A tryptophan sits in a loop at the rim of this site, a broad aromatic surface beside a strand and a pair of helices lined with leucines. It belongs to the target, a DUF4188 domain-containing protein from Alphaproteobacteria. The binder is a 92-residue minibinder that lays one helix and several loops across this mostly greasy surface. Every structure and every outcome below comes from computation, not from a measurement at the bench.

Target sequence: MQGEVARRVTVNVSAWPDMVMVLLGFRVGALRGLPSFLSIGRGLAAIRRSPPDGLLHSDGGLYAWNHVGIRQYWRDLESLEAFTRSEPHGGWWREFLADRHGNGFWHEAYSARGGMEAIYVDMPEPPGLGAFAPPMAAQGRMLSSRGRLGR
Starting design, the first incumbent: RRPLLSDFSPEEKRRLKRALRKFLKALEEAEEEYERNGGDNPSPPLVFVRFSSEELDILLRGMTAYLIENGGDDPESVDLPRRKLQAFVDSV

A model of the two together, with the target as the first chain:
């Protein structure tokens, strides 16, 4: 007896040969980190209302009640970099690096042009690539996505 | 400045309660499955529950307010076990 055949659909992605997919997360480890948690929610809502140039799609969820995860698709690395340098994101990142308030951050990026990279900041149990790949210090060129991708 | 649950509009509370229930249900299902499979691992089961950006905003605001109001004696603790999440849902 044959059941109903699954409806299978695929997509054509040839219009985006330079696409970069980013998985990123933010984990609160202490009560003093909660104001930063608020900022993420507001930032995500702002991006939805006024998407940055080059952002193709963004969705998110929770890994745990204190660990938000976000997935983004960018036209190219340049558009992602322009966004990360733009305000208010640039200011947020500088403040986070100066004082994490017990919070952790991570991202993994996968480039259609090839290569993948990740960064983990104050993550007690790095997920994804960090769960199996040996760690190394992030310094010099390794402090940017571009450097970690070898570009 | 500091968010309070009492400052949420009725519409915001409805959205928050719906999102919290969705998350709590996913946690309950994951924990039940973990227990059925022996439950020997030291790590709790991981879930990923998808939310819209608007839902994440209201969740993060609501959870922040709840934790500040009900954080207990340990200011470094952000642990919110399932029973406390249920109490949170009921209080909204």
């Amino acid at each position: 007896m044959q059941g109903e055949v699954a409806r299978r659909v695929t997509v054509n992605v040839s219009a985006w040969p330079d696409m970069v997919m980013v998985l990123l997360g933010f984990r609160v480890g202490a009560l003093r980190g909660l104001p930063s948690f608020l900022s993420i929610g507001r930032g995500l809502a702002a991006i939805r209302r006024s998407p940055p140039d080059g952002l193709l799609h963004s969705d998110g969820g929770l890994y745990a009640w204190n660990h938000v995860g976000i997935r983004q698709y960018w036209r190219d690395l340049e558009s992602l970099e322009a966004f990360t340098r733009s305000e208010p994101h640039g200011g947020w990142w500088r403040e986070f690096l100066a004082d994490r308030h017990g919070n952790g951050f991570w991202h993994e990026a996968y480039s259609a042009r090839g290569g993948m990279e990740a960064i983990y900041v104050d993550m007690p149990e790095p997920p994804g690539l960090g769960a199996f790949a040996p760690p190394m210090a992030a310094q010099g060129r390794m402090l940017s996505s571009r450097g970690r991708l070898g570009r | 400045r500091r968010p309070l649950l009492s400052d949420f509009s009725p519409e915001e509370k409805r959205r928050l309660k719906r999102a919290l229930r969705k998350f709590l249900k996913a946690l309950e299902e994951a924990e039940e499955e973990y227990e059925r499979n022996g439950g020997d691992n030291p790590s709790p089961p991981l879930v990923f529950v998808r939310f819209s950006s608007e839902e994440l905003d209201i969740l993060l605001r609501g959870m922040t307010a709840y934790l500040i109001e009900n954080g207990g004696d340990d200011p470094e603790s952000v642990d919110l076990p399932r029973r406390k999440l249920q109490a949170f849902v009921d209080s909204v």

Cover each answer and guess before reading on.

Candidate 1: Phe48 to Ser, Leu80 to Ile

Q: In the incumbent, the binder's Phe48, in a loop, lies against target Gly61, Leu62 and Tyr63. Leu80, in another loop, rests on target Trp65. Is the double variant predicted to be better, worse, or the same as the incumbent for binding?

A: Much worse, by prediction. The model finds no reliable placement for either new residue. Serine is small and polar, so it probably cannot replace the phenylalanine's greasy contact, but the paired edits leave the blame unassigned. The starting design remains the incumbent.

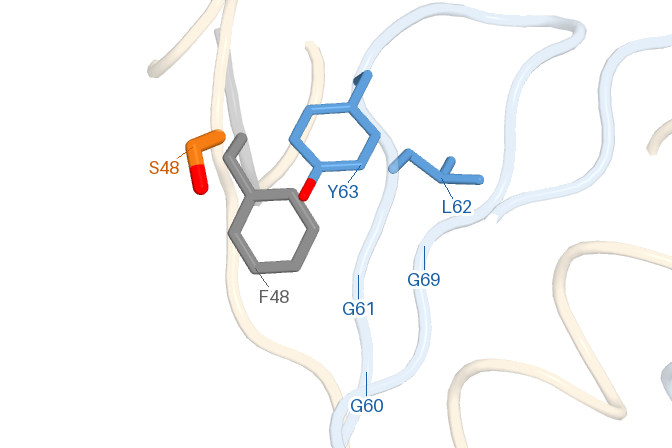
Close-up of Phe48 to Ser near target Gly61, Leu62 and Tyr63, with the old side chain gray, the new one orange and the target's residues blue. Here and below, any dashes link polar atoms that lie close in one sampled model; the description keeps to bonds found in a majority of the models.

Candidate 2: Phe48 to Ile

Q: The same loop residue, Phe48, now changes alone, again giving up an aromatic ring beside target Gly61, Leu62 and Tyr63. Up, down, or flat: predicted binding after this replacement?

A: Down, and by a large margin in the prediction. Ile48 has no trustworthy pose. Isoleucine is still greasy, so hydrophobicity alone does not seem to be enough here; the likely loss is the size and flat face of the ring. The incumbent stands.

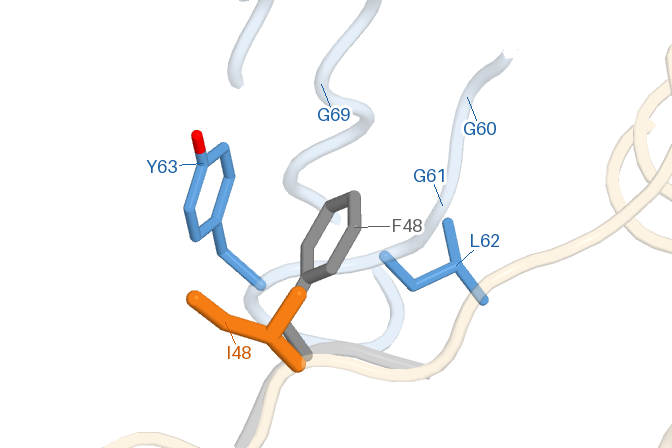
Close-up of Phe48 to Ile near target Gly61, Leu62 and Tyr63.

Candidate 3: Leu56 to Arg

Q: Leu56, on the binder's second helix, touches target Leu44, Gly60, Gly61, Leu62 and Val68. Does the Arg variant gain or lose predicted affinity for the target?

A: It loses a great deal of predicted affinity, and the model cannot place Arg56 with confidence. A likely reason is that a long, charged side chain is poorly suited to a pocket of leucine, valine and glycine. The incumbent is unchanged.

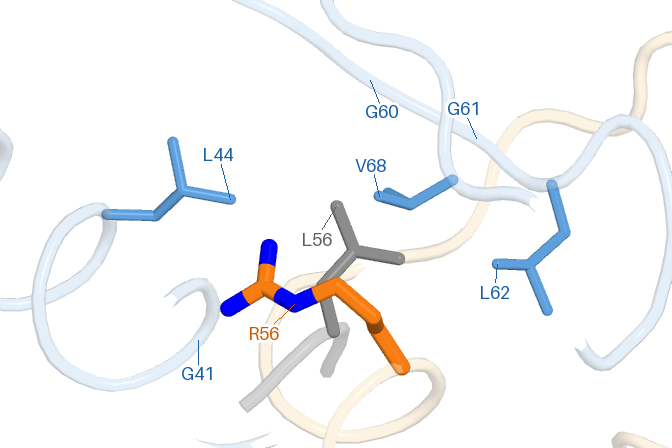
Close-up of Leu56 to Arg near target Leu44, Gly60, Gly61, Leu62 and Val68.

Candidate 4: Ile68 to Tyr

Q: Ile68, near the end of the second helix, only grazes target Leu34. Categorise this replacement by its predicted effect: affinity-enhancing, affinity-reducing, or affinity-neutral?

A: Affinity-enhancing, according to the prediction. Tyr68 now lies firmly against Leu34, while the binder's Ser53 loses its contact with target Arg48. The larger aromatic side chain probably covers more of the leucine. This variant becomes the incumbent.

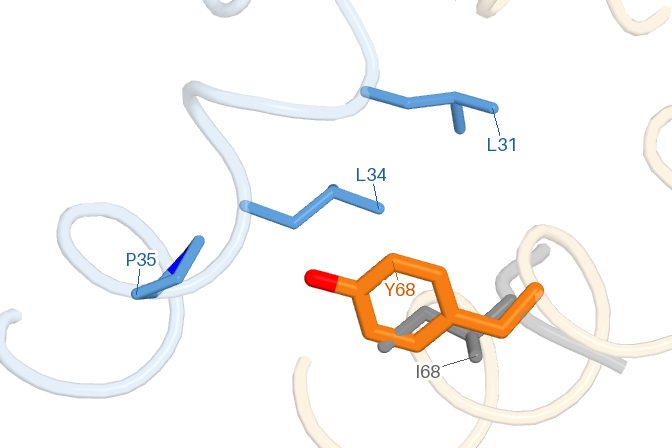
Close-up of Ile68 to Tyr near target Leu34.

Candidate 5: Glu54 to Tyr, Leu59 to Glu, Leu80 to Val

Q: On the second helix, Glu54 lightly meets target Arg48 and Leu59 lightly meets target Leu62. Leu80 rests on target Trp65. In the computational model, do the three replacements together tighten or loosen the complex?

A: They loosen it, the model predicts. Tyr54 makes no lasting contact, yet Glu59 sits more closely on Leu62, Val80 keeps Trp65, and the binder's Leu67 gains target Leu31. These contacts do not explain the drop, and no single edit can be blamed. The Tyr68 design stays the incumbent.

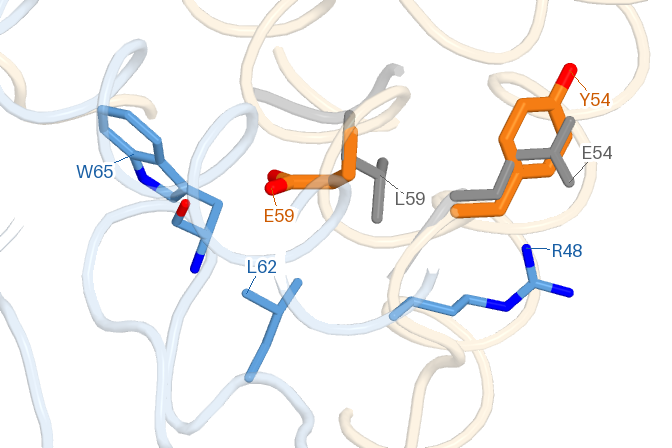
Close-up of Leu59 to Glu and Glu54 to Tyr near target Arg48, Leu62 and Trp65.

Candidate 6: Phe23 to Asp

Q: Phe23, on the binder's first helix, covers target Leu62, Ala64 and Trp65. Is the Asp variant predicted to be better, worse, or the same as the incumbent for binding?

A: Much worse, in the prediction. Asp23 keeps only a faint touch on Leu62. Contacts fade elsewhere too: Ser53 with target Leu44, Asp57 with Gly41, and Leu60 with Val68. A small, charged side chain is probably a poor substitute for a ring on this greasy patch. The incumbent holds.

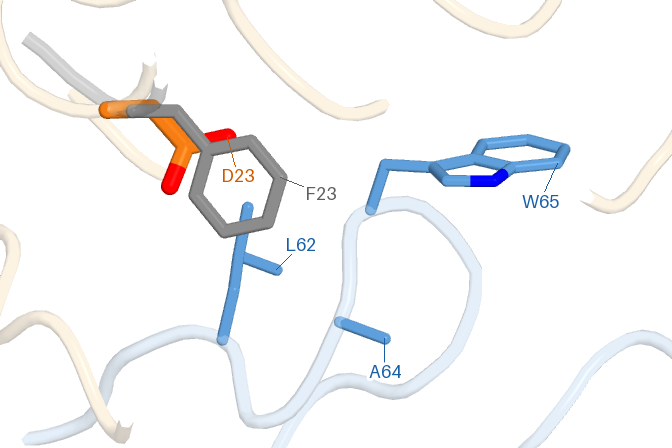
Close-up of Phe23 to Asp near target Leu62, Ala64 and Trp65.

Candidate 7: Tyr68 to Asp

Q: Tyr68 on the second helix lies against target Leu34. Up, down, or flat: predicted binding after this replacement?

A: Down, with a large predicted loss. Asp68 has no dependable position in the model. A negative charge offers little to a leucine, which likely accounts for much of the result. Tyr68 stays in the incumbent.

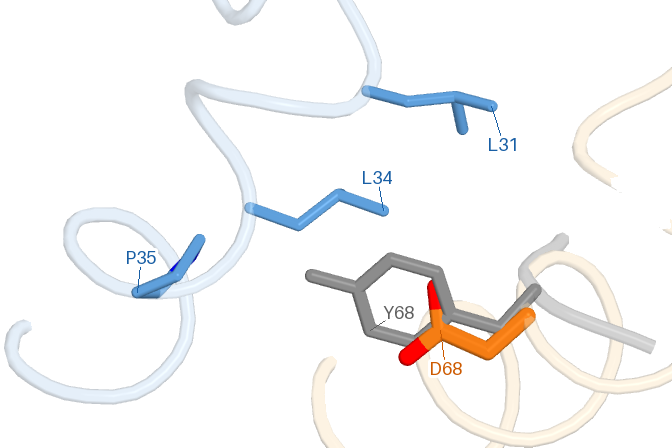
Close-up of Tyr68 to Asp near target Leu34, with the variant laid onto the earlier design's pose.

Candidate 8: Val47 to Ile, Phe48 to Met, Glu76 to Leu

Q: Three loop residues change. Val47 brushes target Leu62 and Tyr63, Phe48 covers Gly61, Leu62 and Tyr63, and Glu76 forms a salt bridge with target Arg32. Does the variant gain or lose predicted affinity?

A: It loses a large amount of predicted affinity. Ile47 and Met48 keep their predecessors' contacts, but Leu76 swaps the salt bridge for a faint touch on Gly29. On the second helix, Leu56 gains target Val68 as Leu60 loses it. The missing salt bridge may contribute, though three joint edits cannot prove it. The incumbent remains.

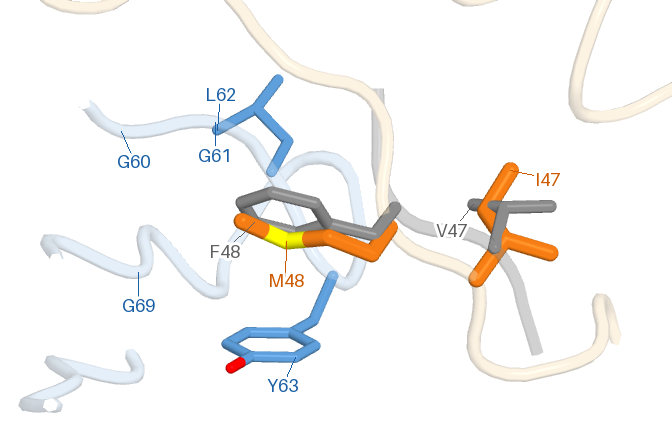
Close-up of Phe48 to Met and Val47 to Ile near target Gly61, Leu62 and Tyr63.

Candidate 9: Leu60 to Arg

Q: Leu60, on the second helix, nestles among target Phe37, Ile40 and Val68. Categorise this replacement by its predicted effect: affinity-enhancing, affinity-reducing, or affinity-neutral?

A: Strongly affinity-reducing, as predicted by the model, which cannot settle Arg60 into a believable pose. The likely problem is a positive charge placed among three greasy side chains. The incumbent keeps Leu60.

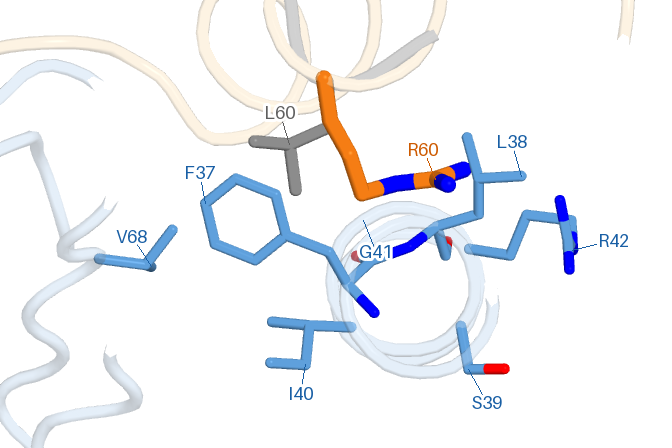
Close-up of Leu60 to Arg near target Phe37, Ile40 and Val68, with the variant laid onto the earlier design's pose.

Candidate 10: Thr64 to Ile

Q: Thr64, also on the second helix, touches target Leu34 and Leu38. In the computational model, does this greasier replacement tighten or loosen the complex?

A: It loosens the complex, by prediction, though not as drastically as the Arg60 variant. Ile64 touches the same two leucines, while the binder's Pro3 loses its contact with Leu38. That one lost contact is a thin explanation, so the cause stays open. The incumbent is kept.

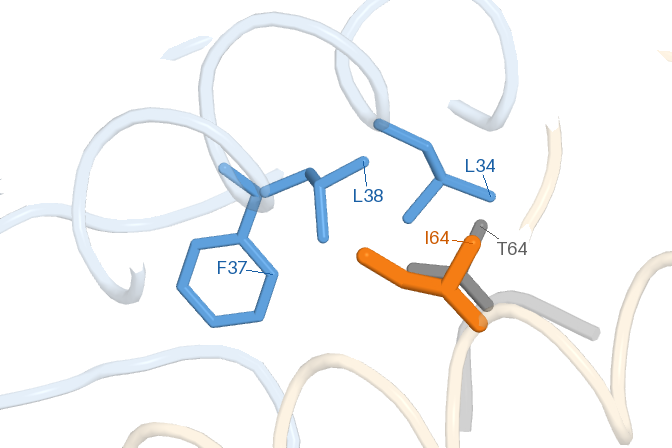
Close-up of Thr64 to Ile near target Leu34 and Leu38.

Candidate 11: Leu56 to Gln

Q: Leu56 returns, now touching target Leu44, Gly60, Gly61 and Leu62. This time the replacement is polar but uncharged. Is the variant predicted to be better, worse, or the same as the incumbent for binding?

A: Much worse, the model predicts, with no reliable placement for Gln56. Since Arg also fails here, polarity itself seems unwelcome, with or without a charge. The incumbent stays as it was.

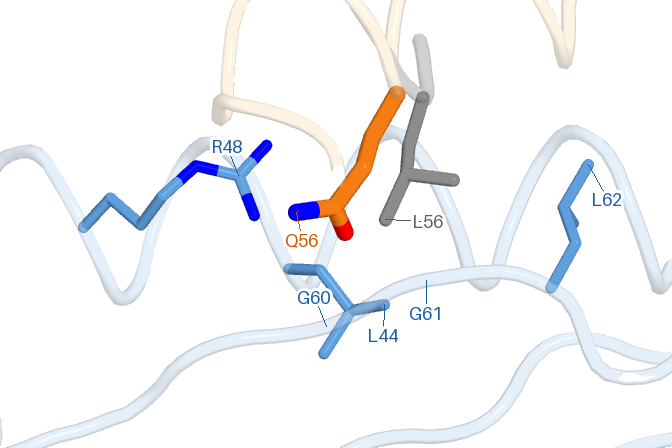
Close-up of Leu56 to Gln near target Leu44, Gly60, Gly61 and Leu62.

Candidate 12: Ser53 to Phe, Met63 to Phe

Q: Both residues lie on the second helix. Ser53 touches target Leu44, and Met63 touches target Trp65. Up, down, or flat: predicted binding after this pair of replacements?

A: Up, by a large predicted margin. Phe53 reaches Leu44, Arg48, Ser58 and Asp59, and Phe63 meets Leu62 as well as Trp65. The binder's Pro75 also gains a backbone-to-backbone hydrogen bond with target Leu31. Two large rings probably bury more surface, but their shares cannot be separated. This is the new incumbent.

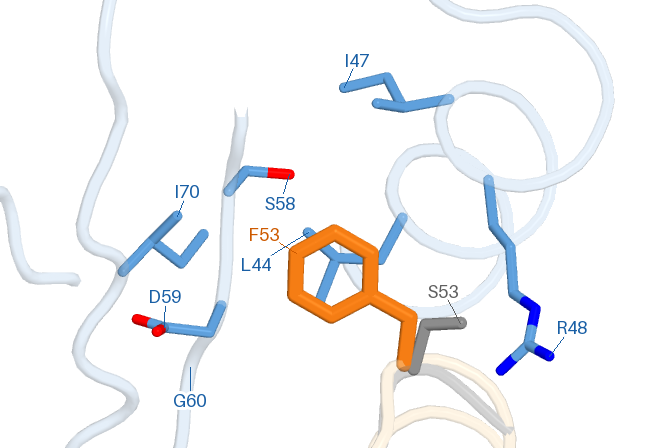
Close-up of Ser53 to Phe near target Leu44, Arg48, Ser58 and Asp59.

Candidate 13: Phe23 to Met, Val47 to Ala, Glu76 to His

Q: Phe23 covers target Leu62, Ala64 and Trp65, Val47 brushes Leu62 and Tyr63, and Glu76 pairs with Arg32. Does the variant gain or lose predicted affinity?

A: It loses much of its predicted affinity, and the whole pose shifts. Met23 keeps Leu62 and Trp65, and Ala47 gains a backbone-to-backbone hydrogen bond with Leu62. Leu27 and Pro44 also pick up contacts. Against that, His76 has no steady partner, Pro3 loses Leu38, and Phe48 loses Gly60 and Gly61. The shift blurs any single cause. The incumbent stands.

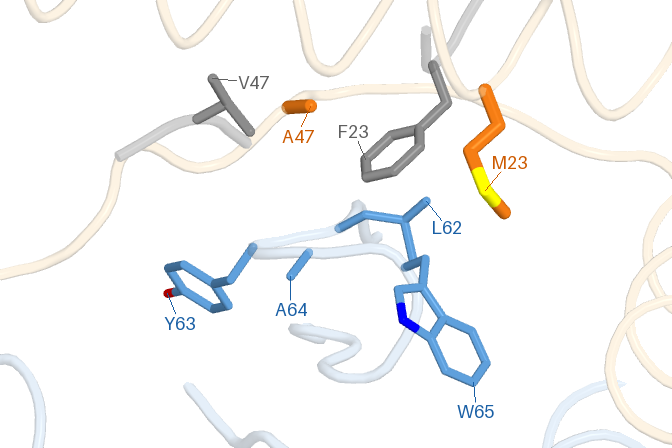
Close-up of Phe23 to Met and Val47 to Ala near target Leu62, Tyr63, Ala64 and Trp65.

Candidate 14: Leu80 to Glu

Q: Leu80, in a loop near the binder's end, rests on target Trp65. Categorise this replacement by its predicted effect: affinity-enhancing, affinity-reducing, or affinity-neutral?

A: Strongly affinity-reducing, in the prediction. Glu80 merely skims Trp65. Nearby, Val78 gains a backbone hydrogen bond to Trp65, and Asp79 gains a salt bridge with Arg27 and a hydrogen bond to Asn66. However, Pro75 loses its bond with Leu31 and Glu76 its salt bridge with Arg32. A charged side chain probably covers the tryptophan less well than leucine. The incumbent is retained.

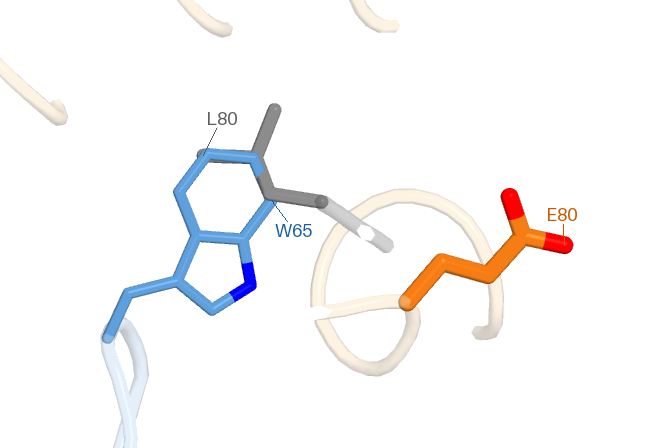
Close-up of Leu80 to Glu near target Trp65.

Candidate 15: Val47 to Phe, Asp57 to Asn, Leu60 to Ile

Q: Val47 brushes target Leu62 and Tyr63. On the second helix, Asp57 touches Gly41, and Leu60 touches Phe37, Ile40 and Val68. In the computational model, do these replacements tighten or loosen the complex?

A: They tighten it, by prediction. Asn57 touches Gly41 and Ala45, and its side chain hydrogen-bonds to the backbone of Arg42. Ile60 meets Phe37 and Leu38 instead of the earlier trio, Phe47 still only brushes its neighbors, and Phe53 gains Ile70. Pro75 loses its bond with Leu31. The new Asn57 bond may help, but the three edits were never separated. This variant takes over as the incumbent.

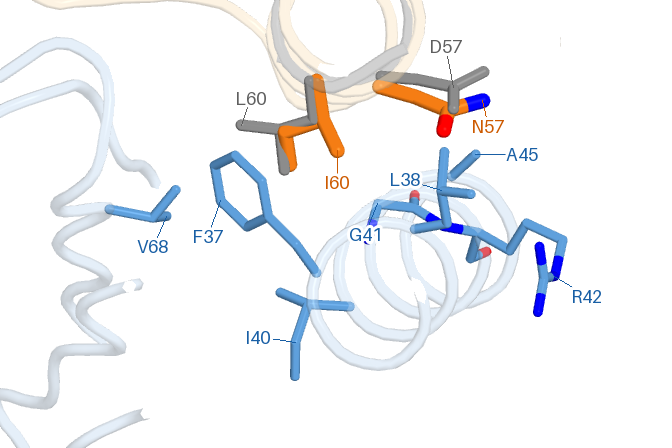
Close-up of Leu60 to Ile and Asp57 to Asn near target Phe37, Leu38, Gly41, Arg42 and Ala45.

The overall best

The last incumbent is the best design overall, and its predicted binding is far better than the starting design's.

Final design: RRPLLSDFSPEEKRRLKRALRKFLKALEEAEEEYERNGGDNPSPPLFFVRFSFEELNILIRGFTAYLYENGGDDPESVDLPRRKLQAFVDSV

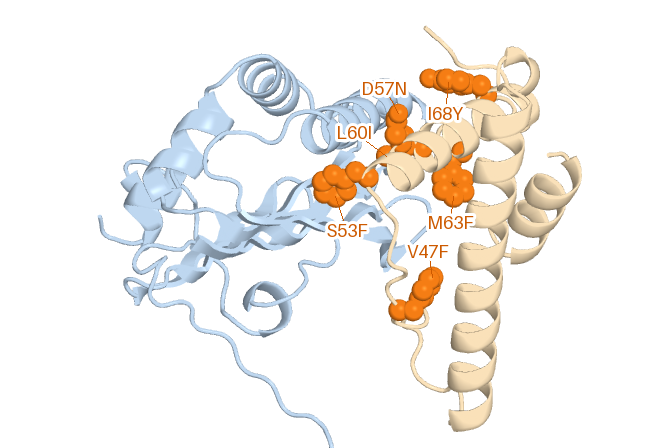
The whole final complex, with the target pale blue, the binder pale orange, and the side chains that differ from the start shown as orange spheres.

What this target wants from a binder

The predictions favor greasy side chains of the right shape. Along the strand, position 48 favors phenylalanine: isoleucine alone fails, and serine and methionine fail in combinations. Position 56 favors leucine over arginine or glutamine. Around Trp65, keep Phe23 and Leu80, since an acid at either one is predicted to cost a lot; their milder replacements were tried only alongside other edits.

Against the target's helices, position 68 favors tyrosine over isoleucine, and isoleucine over nothing charged: aspartate fails there. Position 60 accepts leucine or isoleucine but not arginine. More grease is not always better, as Thr64 outperforms isoleucine. Phe53 with Phe63, and Asn57 with its companions, are promising as sets, not as proven single changes. Glu76 is worth keeping with caution: both variants that replaced it did badly, but each carried other edits.

Above all, avoid putting charge or strong polarity where the binder meets leucine, valine or tryptophan.